# A nanobody against a Hymenobacter single-stranded DNA-binding protein

An arginine on one of the target's strands offers a binder two kinds of grip: a charged tip for hydrogen bonds and salt bridges, and a long stem to pack against. The target is a single-stranded DNA-binding protein from Hymenobacter, and the binder is a nanobody. All structures and binding outcomes here are computed, not measured.

Target sequence: MHQLILTGFLGKDAQVRDAQGAKAIGFSVAVNETFKKAGEKVEQTTWYDCTIWRKEGQTGIAEYLKEGQQVMIQGRPKPGGYKNAQGEFVPTIEVRVTSIELLGRKAGTKAETEKAGAFTEDDDNDLPF

Starting nanobody: DVQLVESGGGLVQPGGSLRLSCAASGRTFSTYATGWFRQAPGKAREFVVAIKRDGGTEDAVSLEGRFTISRDNAKNTVYLQINSLRPEDTAVYYCASALEDFTNWLLLERGAQYWGQGTLVTVSS

A model of the two together, with the target as the first chain:
């Protein structure tokens, strides 16, 4: 059992697809970070490819998942990748979303009716760097 | 080493039907996930429908099941059947293929190694 928690911004509007009766809401989330290494400022963006699985009639959140929307998600990470046009492997991080909260103007919270009881021991300190 | 060529686009009336083809050269479609995407003028490209290597299919919910994908391995061709055509279906339709099946079709769009040049579908009275 493994899980990640992140906050970030959607890169494009989410799309809803039907996969043999199940509904999948797909979107990408950018996580931006700034830190110092040897006194030099470094900026880094990590992209996560997220999927929310829902039943018929339960995809209403997708209407709010627009480009630039900030979200907090929790989910199960899976490594992945693809080969680009140059034949190079491009690694990806796939996330099966288990909890999502829309963050608006740094004031909004909506996830209390879902899995709002997140782990209290989560720590957002240093990246593995 | 793989080329994809779409065909079958054209002018159709609302309520009509059209079948698009995506023919591959070089390698067989049975080893690739294949998807159809479309781009209307002035709009972002969007996912339409896909077929996985195992034959499972997925389609965009906004298209209300009007778009059906199929694969004929003997002809090395993937088809897009479009029914009940509407003016908003006017777009350039692209096929794309990748070696990996994806759970998120945004990954297919980014990671597709092969894209066709597109075929225009125009729906007007």
């Amino acid at each position: 059992m493994h899980q990640l928690i992140l906050t970030g911004f959607l890169g494009k509007d989410a799309q809803v697809r039907d996969a043999q009766g199940a509904k999948a809401i797909g979107f990408s989330v950018a996580v931006n970070e700034t830190f110092k290494k040897a006194g030099e400022k470094v900026e880094q963006t990590t992209w996560y490819d997220c999927t929310i699985w829902r039943k018929e009639g339960q995809t209403g959140i997708a209407e709010y998942l627009k480009e630039g929307q900030q979200v907090m998600i929790q989910g199960r990470p899976k490594p992945g990748g693809y080969k680009n046009a140059q034949g190079e492997f491009v690694p990806t991080i796939e996330v099966r979303v288990t909890s999502i909260e829309l963050l608006g103007r740094k004031a909004g919270t909506k996830a209390e009716t879902e899995k709002a009881g997140a782990f209290t021991e989560d720590d957002d300190n240093d990246l593995p760097f | 080493d793989v080329q994809l060529v779409e065909s079958g686009g054209g002018l159709v009336q609302p309520g009509g039907s059209l079948r698009l083809s995506c023919a591959a050269s070089g390698r067989t479609f049975s080893t690739y996930a294949t998807g159809w995407f479309r781009q209307a003028p002035g709009k972002a490209r969007e996912f339409v429908v896909a077929i996985k290597r195992d034959g499972g299919t997925e389609d965009a919910v906004s298209l209300e099941g009007r778009f059906t994908i199929s694969r004929d391995n003997a002809k090395n061709t993937v088809y897009l059947q479009i029914n009940s055509l509407r003016p908003e279906d006017t777009a350039v339709y692209y096929c794309a293929s990748a070696l990996e099946d994806f759970t998120n079709w945004l990954l297919l769009e980014r990671g597709a190694q092969y894209w066709g040049q597109g075929t225009l579908v125009t729906v007007s009275s």

Numbering runs sequentially along each chain, without an antibody scheme. The arginine is target R17, which initially meets E58 in the binder's CDR2, T103 and W105 in CDR3, and framework residues F47 and V61. Every substitution is in the binder, and each variant is built from and compared with the incumbent, the best design so far.

## The middle of CDR3

Does N104V+L107F improve recognition of the target? No, predicted recognition worsens. In the incumbent, N104 hydrogen-bonds to the backbone of target C50, while L107 rests against target D49, T92 and E94. Valine cannot make that side-chain bond and phenylalanine needs more room, but the variant has no reliable pose, and neither substitution can be blamed alone.

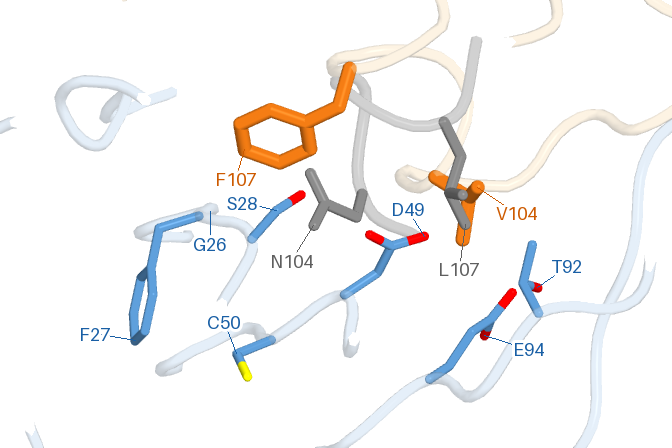
N104V+L107F near target D49, C50, T92 and E94, with old side chains gray, new ones orange and target residues blue. Dashes in these pictures mark polar contacts in a single prediction; the text goes by what most predictions agree on, which may be fewer bonds.

What would you expect from W105P? Expect stronger binding, according to the prediction. Proline lies against target R17 just as tryptophan did, and binder L106 gains contact with target Q15. A compact ring that restrains the backbone may settle CDR3 into a better fit. W105P is carried forward.

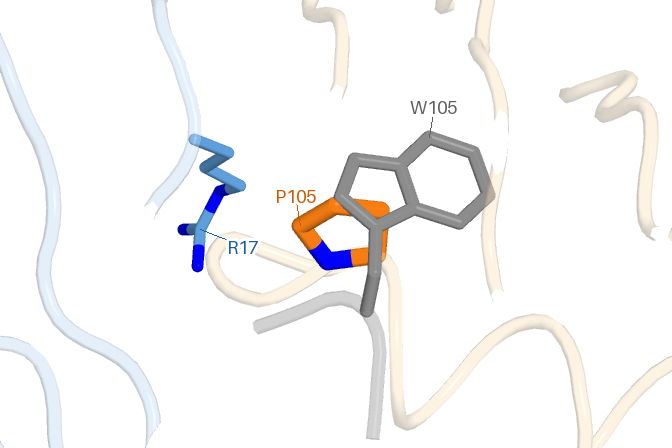
W105P beside target R17.

Say what L107A does to the interaction. It loosens it in the model. Leucine covers target D49 and E94, whereas alanine only grazes D49, and neighbouring binder L106 loses target Q15. A methyl group is probably too short to fill this space, so leucine stays.

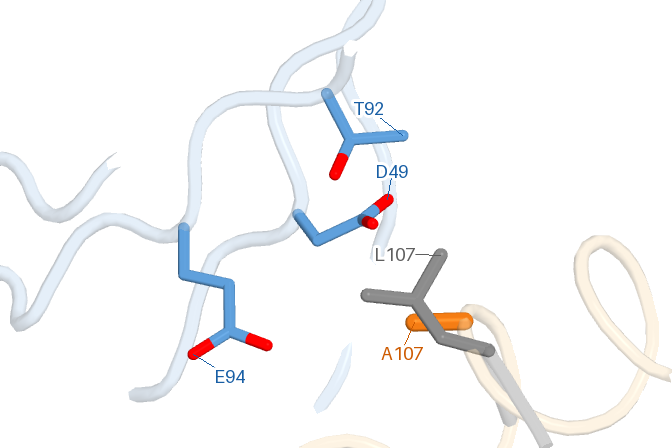
L107A with target D49, T92 and E94.

Does L106E improve recognition? No, predicted recognition is essentially unaffected. Glutamate exchanges leucine's packing on target Q15 for a hydrogen bond to target S28, but brings its negative charge close to target D49. Binder L107 loses D49 while T103 gains contact with target E94. Gains and costs may cancel, and the incumbent stands.

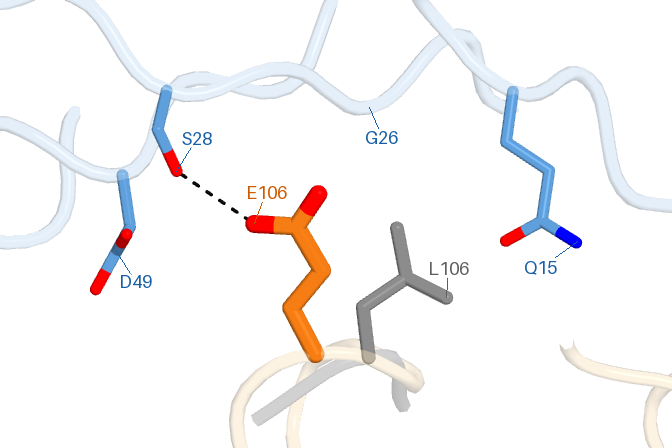
L106E among target Q15, S28 and D49.

## CDR2 and the flanks of CDR3

What would you expect from K52F+F102H? Expect weaker binding, as modelled. Binder position 52, in CDR2, makes no lasting target contact with either side chain. In CDR3, F102 lies against target Y82, whereas histidine merely brushes target E94; framework V61 also loses target K23. Lost aromatic packing is a plausible cause, though K52F could act indirectly. Neither is kept.

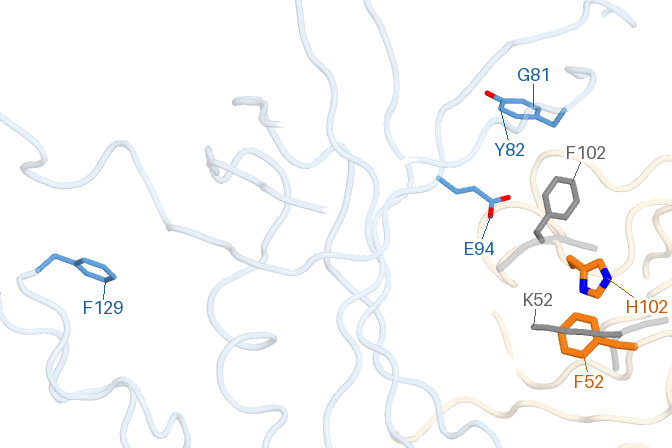
K52F+F102H, with target G81, Y82 and E94.

Say what D59S does to the interaction. Nothing notable; the predicted interaction holds. Binder D59, in CDR2, forms a backbone-to-backbone hydrogen bond with target D18, placing two acids close together. Serine keeps the bond and removes the like charge, while binder L106 loses target Q15. Relieving the repulsion brings no net benefit, and D59 remains.

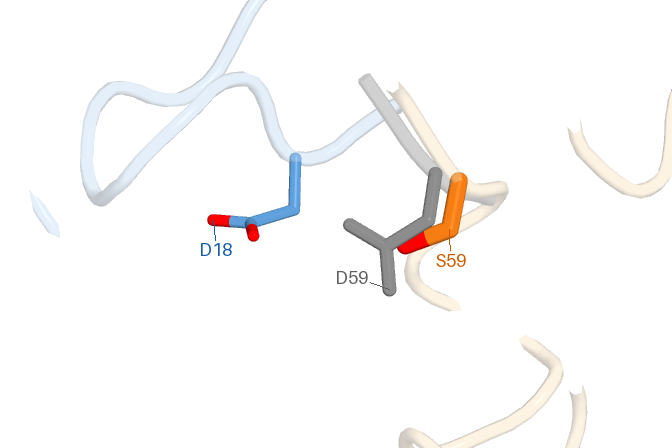
D59S beside target D18.

Does T103D improve recognition? No, the computed result is about the same. Binder T103 has hydrogen bonds involving backbone atoms with target R17 and E94. Aspartate keeps the E94 bond, loses the R17 bond and forms a salt bridge with target K78. It also sits near E94's negative charge, which may offset the attraction. Threonine stays.

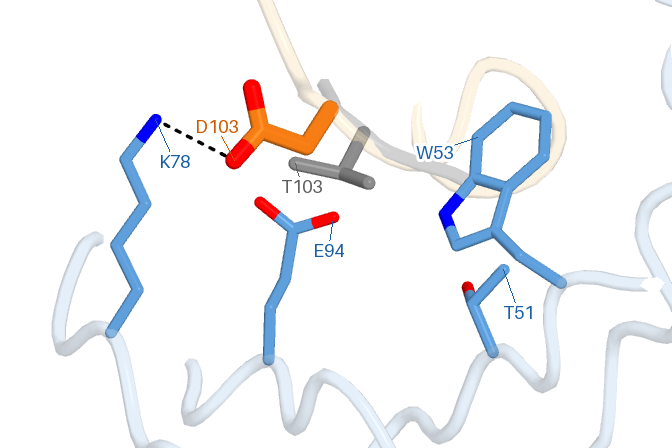
T103D near target W53, K78 and E94.

What would you expect from G111P? Expect much weaker predicted binding. G111, in CDR3, makes only glancing contact with target Y82, yet the proline variant has no dependable pose. Glycine allows backbone angles that proline forbids, so this position may matter for the loop's shape more than for direct contact. Glycine is retained.

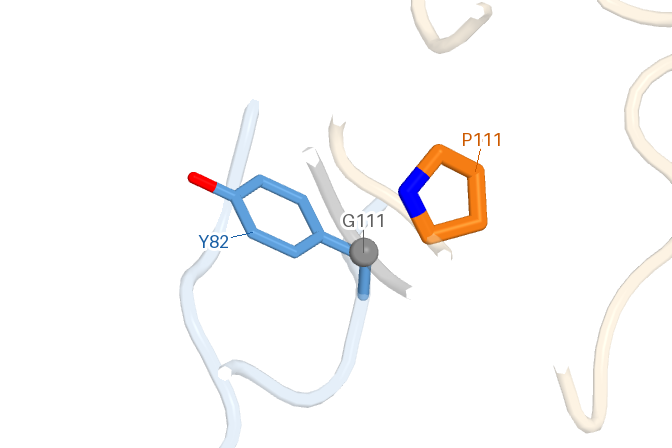
G111P near target Y82.

## CDR3 and the target's charged residues

Say what L106R does to the interaction. It loosens it greatly in the model. Arginine gives up leucine's contact with target Q15, lies along target K12 and hydrogen-bonds to the backbone of target D13. Binder F47 gains Q15, but L107 loses target D49. A positive charge beside a lysine may be costly, even with a new hydrogen bond. The variant is dropped.

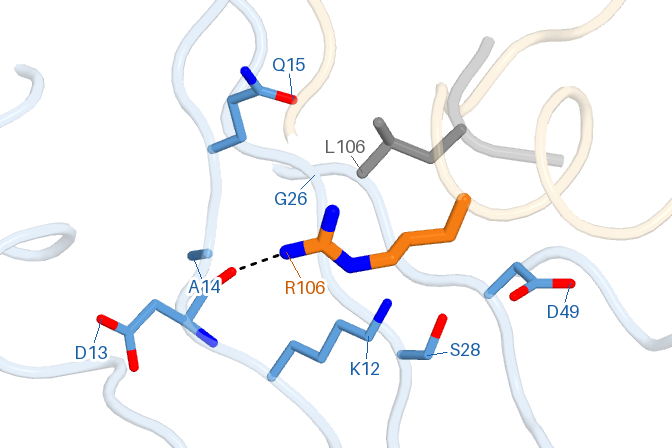
L106R among target K12, D13, Q15 and D49.

Does L107R improve recognition? No, predicted recognition worsens. Arginine trades leucine's packing on target D49 and E94 for a salt bridge with E94 and a hydrogen bond to the backbone of target G81. Binder R45 and F47 gain contacts with target K12 and Q15 respectively, while L106 loses Q15. Despite the nearby acids, leucine's nonpolar fit seems more valuable than charge pairing, and it stays.

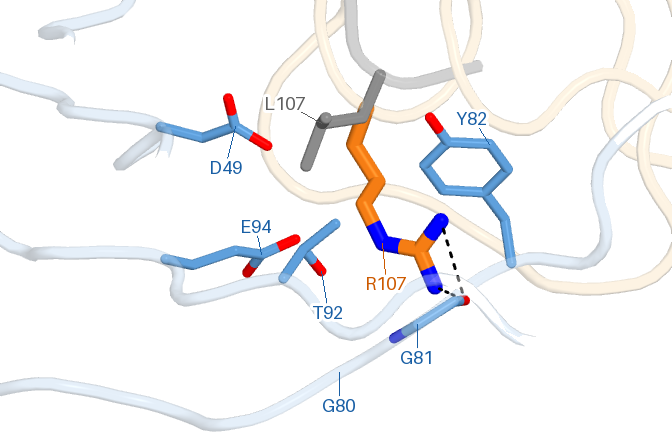
L107R with target D49, G81 and E94.

## Backbone contacts along the R17 strand

What would you expect from D59N? Expect roughly unchanged binding in the prediction. Asparagine preserves the backbone bond to target D18 and removes the neighbouring like charge. As with serine, the side chain appears to matter little in this pose, and the incumbent is unchanged.

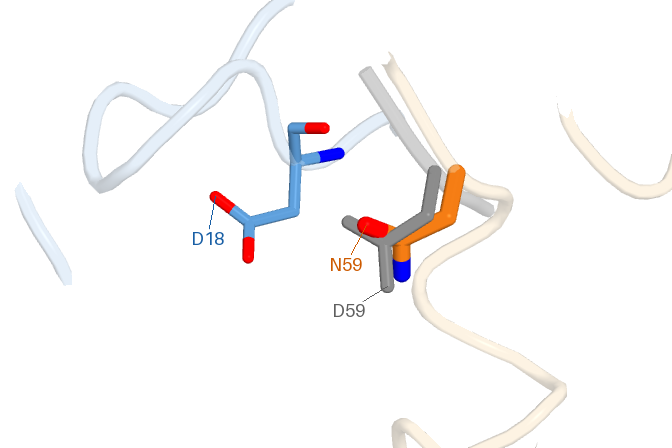
D59N beside target D18.

Say what T103P+P105F does to the interaction. It loosens it sharply, as computed. Binder P103 retains the backbone bond to target R17, but packs against target E94 where threonine had a hydrogen bond. F105 still touches R17, and binder L106 loses target Q15. Moving the proline along the loop may disturb its shape, though the two effects cannot be separated. Neither is kept.

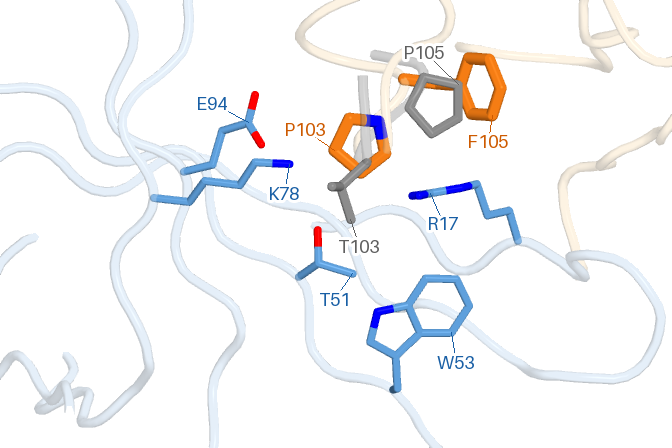
T103P+P105F with target R17, W53 and E94.

Does P105R improve recognition? No, predicted recognition is far worse. Proline rests against target R17, while the arginine variant yields no trustworthy pose. Losing the backbone restraint and putting a positive charge near R17 are both possible explanations. P105 remains.

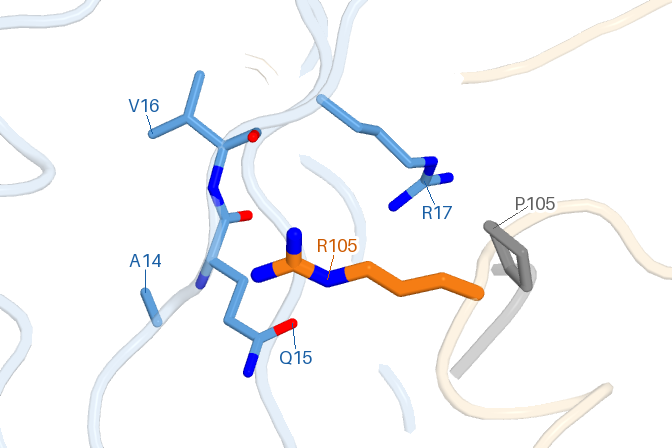
P105R laid onto the earlier design's pose, near target Q15, V16 and R17.

## Between CDR2 and CDR3

What would you expect from T57G+L106H? Expect stronger modelled binding. In CDR2, T57 only skims target D18, A19 and Q20, and glycine makes no stable contact. In CDR3, histidine keeps leucine's contact with target Q15, adds target K12 and F27, and hydrogen-bonds to the backbone of target D13. Its flat, polar ring may combine packing and bonding without arginine's fixed charge.

The pose also shifts. Binder E58 loses its salt bridge with target R17 and its contact with A19, and binder D59 loses its bond to target D18. In exchange, binder F102 gains a backbone bond to R17, T103 meets target W53, and N104 meets target G26. The interface now leans more on CDR3. Both substitutions are carried forward, and the credit belongs to the pair.

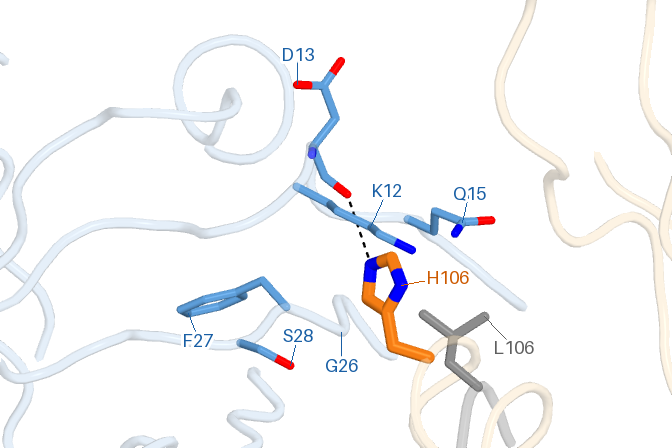
L106H among target K12, D13, Q15 and F27.

Say what D59N does to this incumbent's interaction. It loosens it greatly in the prediction. D59 now only brushes target Q20, whereas asparagine restores the backbone bond to target D18, and binder E58 regains target R17 and A19. Meanwhile, binder F102 loses R17, T103 loses target W53, and P105 loses target Q15. The once neutral substitution seems to favor the earlier arrangement at CDR3's expense. D59 stays.

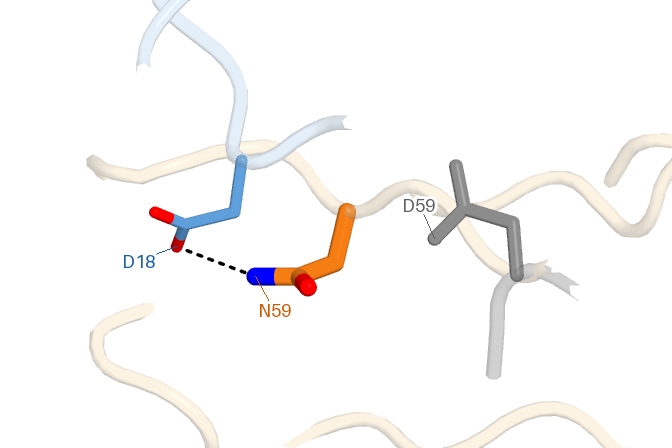
D59N near target D18, with the old binder laid onto the new pose.

Does P105W improve recognition? No, computed recognition falls steeply. Proline now fits against target Q15 as well as R17, and restoring the starting tryptophan leaves no convincing pose. This agrees with the earlier comparison: a small, rigid residue appears to suit this spot better than a bulky ring. Proline is retained.

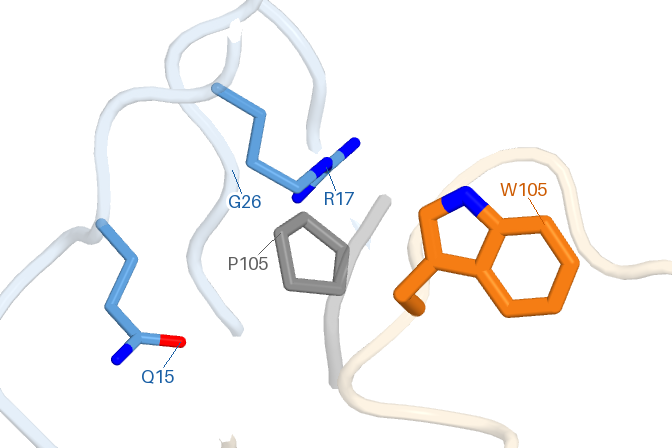
P105W with target Q15, R17 and G26.

What would you expect from H106L+L107A? Expect much weaker predicted binding. Leucine at binder position 106 touches target F27 and S28 but gives up histidine's contacts with K12, D13 and Q15. Alanine hardly reaches target D49, where L107 covered D49, Y82 and E94. The pose shifts, binder E58 regains target R17, and binder F102, T103 and N104 all lose contacts. L107A was unfavorable alone, so the decline cannot be assigned simply to losing histidine. The incumbent stands.

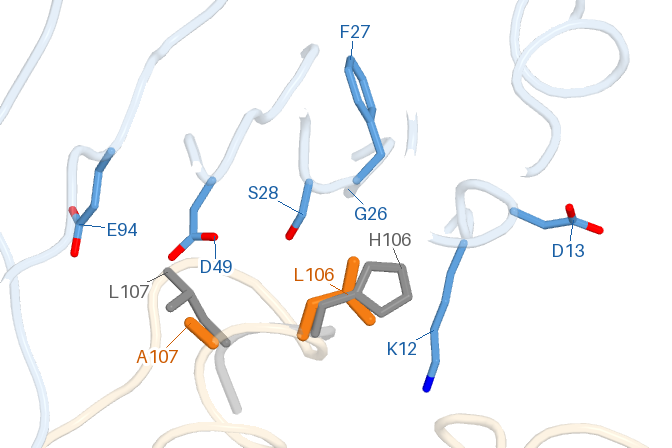
H106L+L107A among target K12, D13, F27, D49 and E94.

Say what G57T+T103P does to the interaction. It loosens it severely in the model. Binder T57 again skims target D18, A19 and Q20. Binder P103 keeps the backbone bond to target R17 but packs on E94 instead of W53. Binder E58 recovers its salt bridge, while F102 loses its bond to R17 and N104 loses those to the backbones of target F27 and C50. Renewed CDR2 contact again accompanies a poorer CDR3 fit, though either substitution could be responsible. Neither is kept.

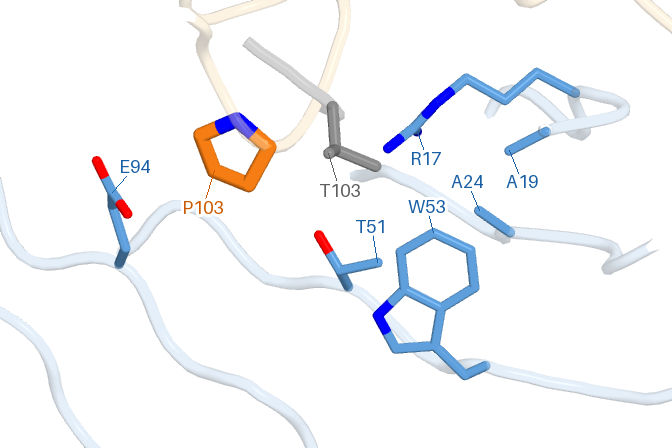
T103P near target R17, W53 and E94.

## What this target wants

The best design carries T57G+W105P+L106H. It is predicted to bind far better than the starting nanobody, with moderate confidence in the modelled interface.

Its sequence: DVQLVESGGGLVQPGGSLRLSCAASGRTFSTYATGWFRQAPGKAREFVVAIKRDGGGEDAVSLEGRFTISRDNAKNTVYLQINSLRPEDTAVYYCASALEDFTNPHLLERGAQYWGQGTLVTVSS

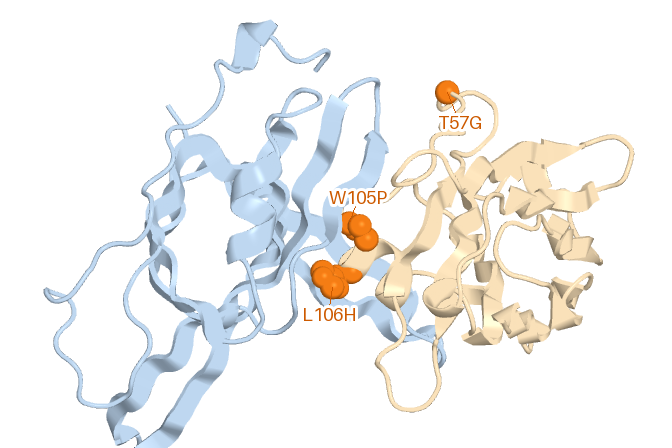
The final complex, with the target pale blue, the binder pale orange and side chains that differ from the start as orange spheres.

The predictions favor an interface carried by CDR3. Binder F102 and T103 make backbone hydrogen bonds with target R17, and N104 offers a small polar side chain to the backbones of target F27 and C50. Position 105 favors compact, rigid proline against target Q15 and R17. Position 106 favors histidine among target K12, D13, Q15 and F27, at least when paired with glycine at binder position 57. Position 107 favors leucine's medium-sized nonpolar chain against target D49, Y82 and E94. Binder R110, never varied, pairs with target D49 and contacts Y82, while framework F47 and V61 support the R17 strand.

In the binder, the predictions argue against arginine at 105, 106 or 107, tryptophan at 105, alanine at 107 and proline at 111. Proline at 103 is also suspect, though it appears only in combinations. Finally, they discourage restoring CDR2's salt bridge or backbone bond when the price is CDR3's close fit.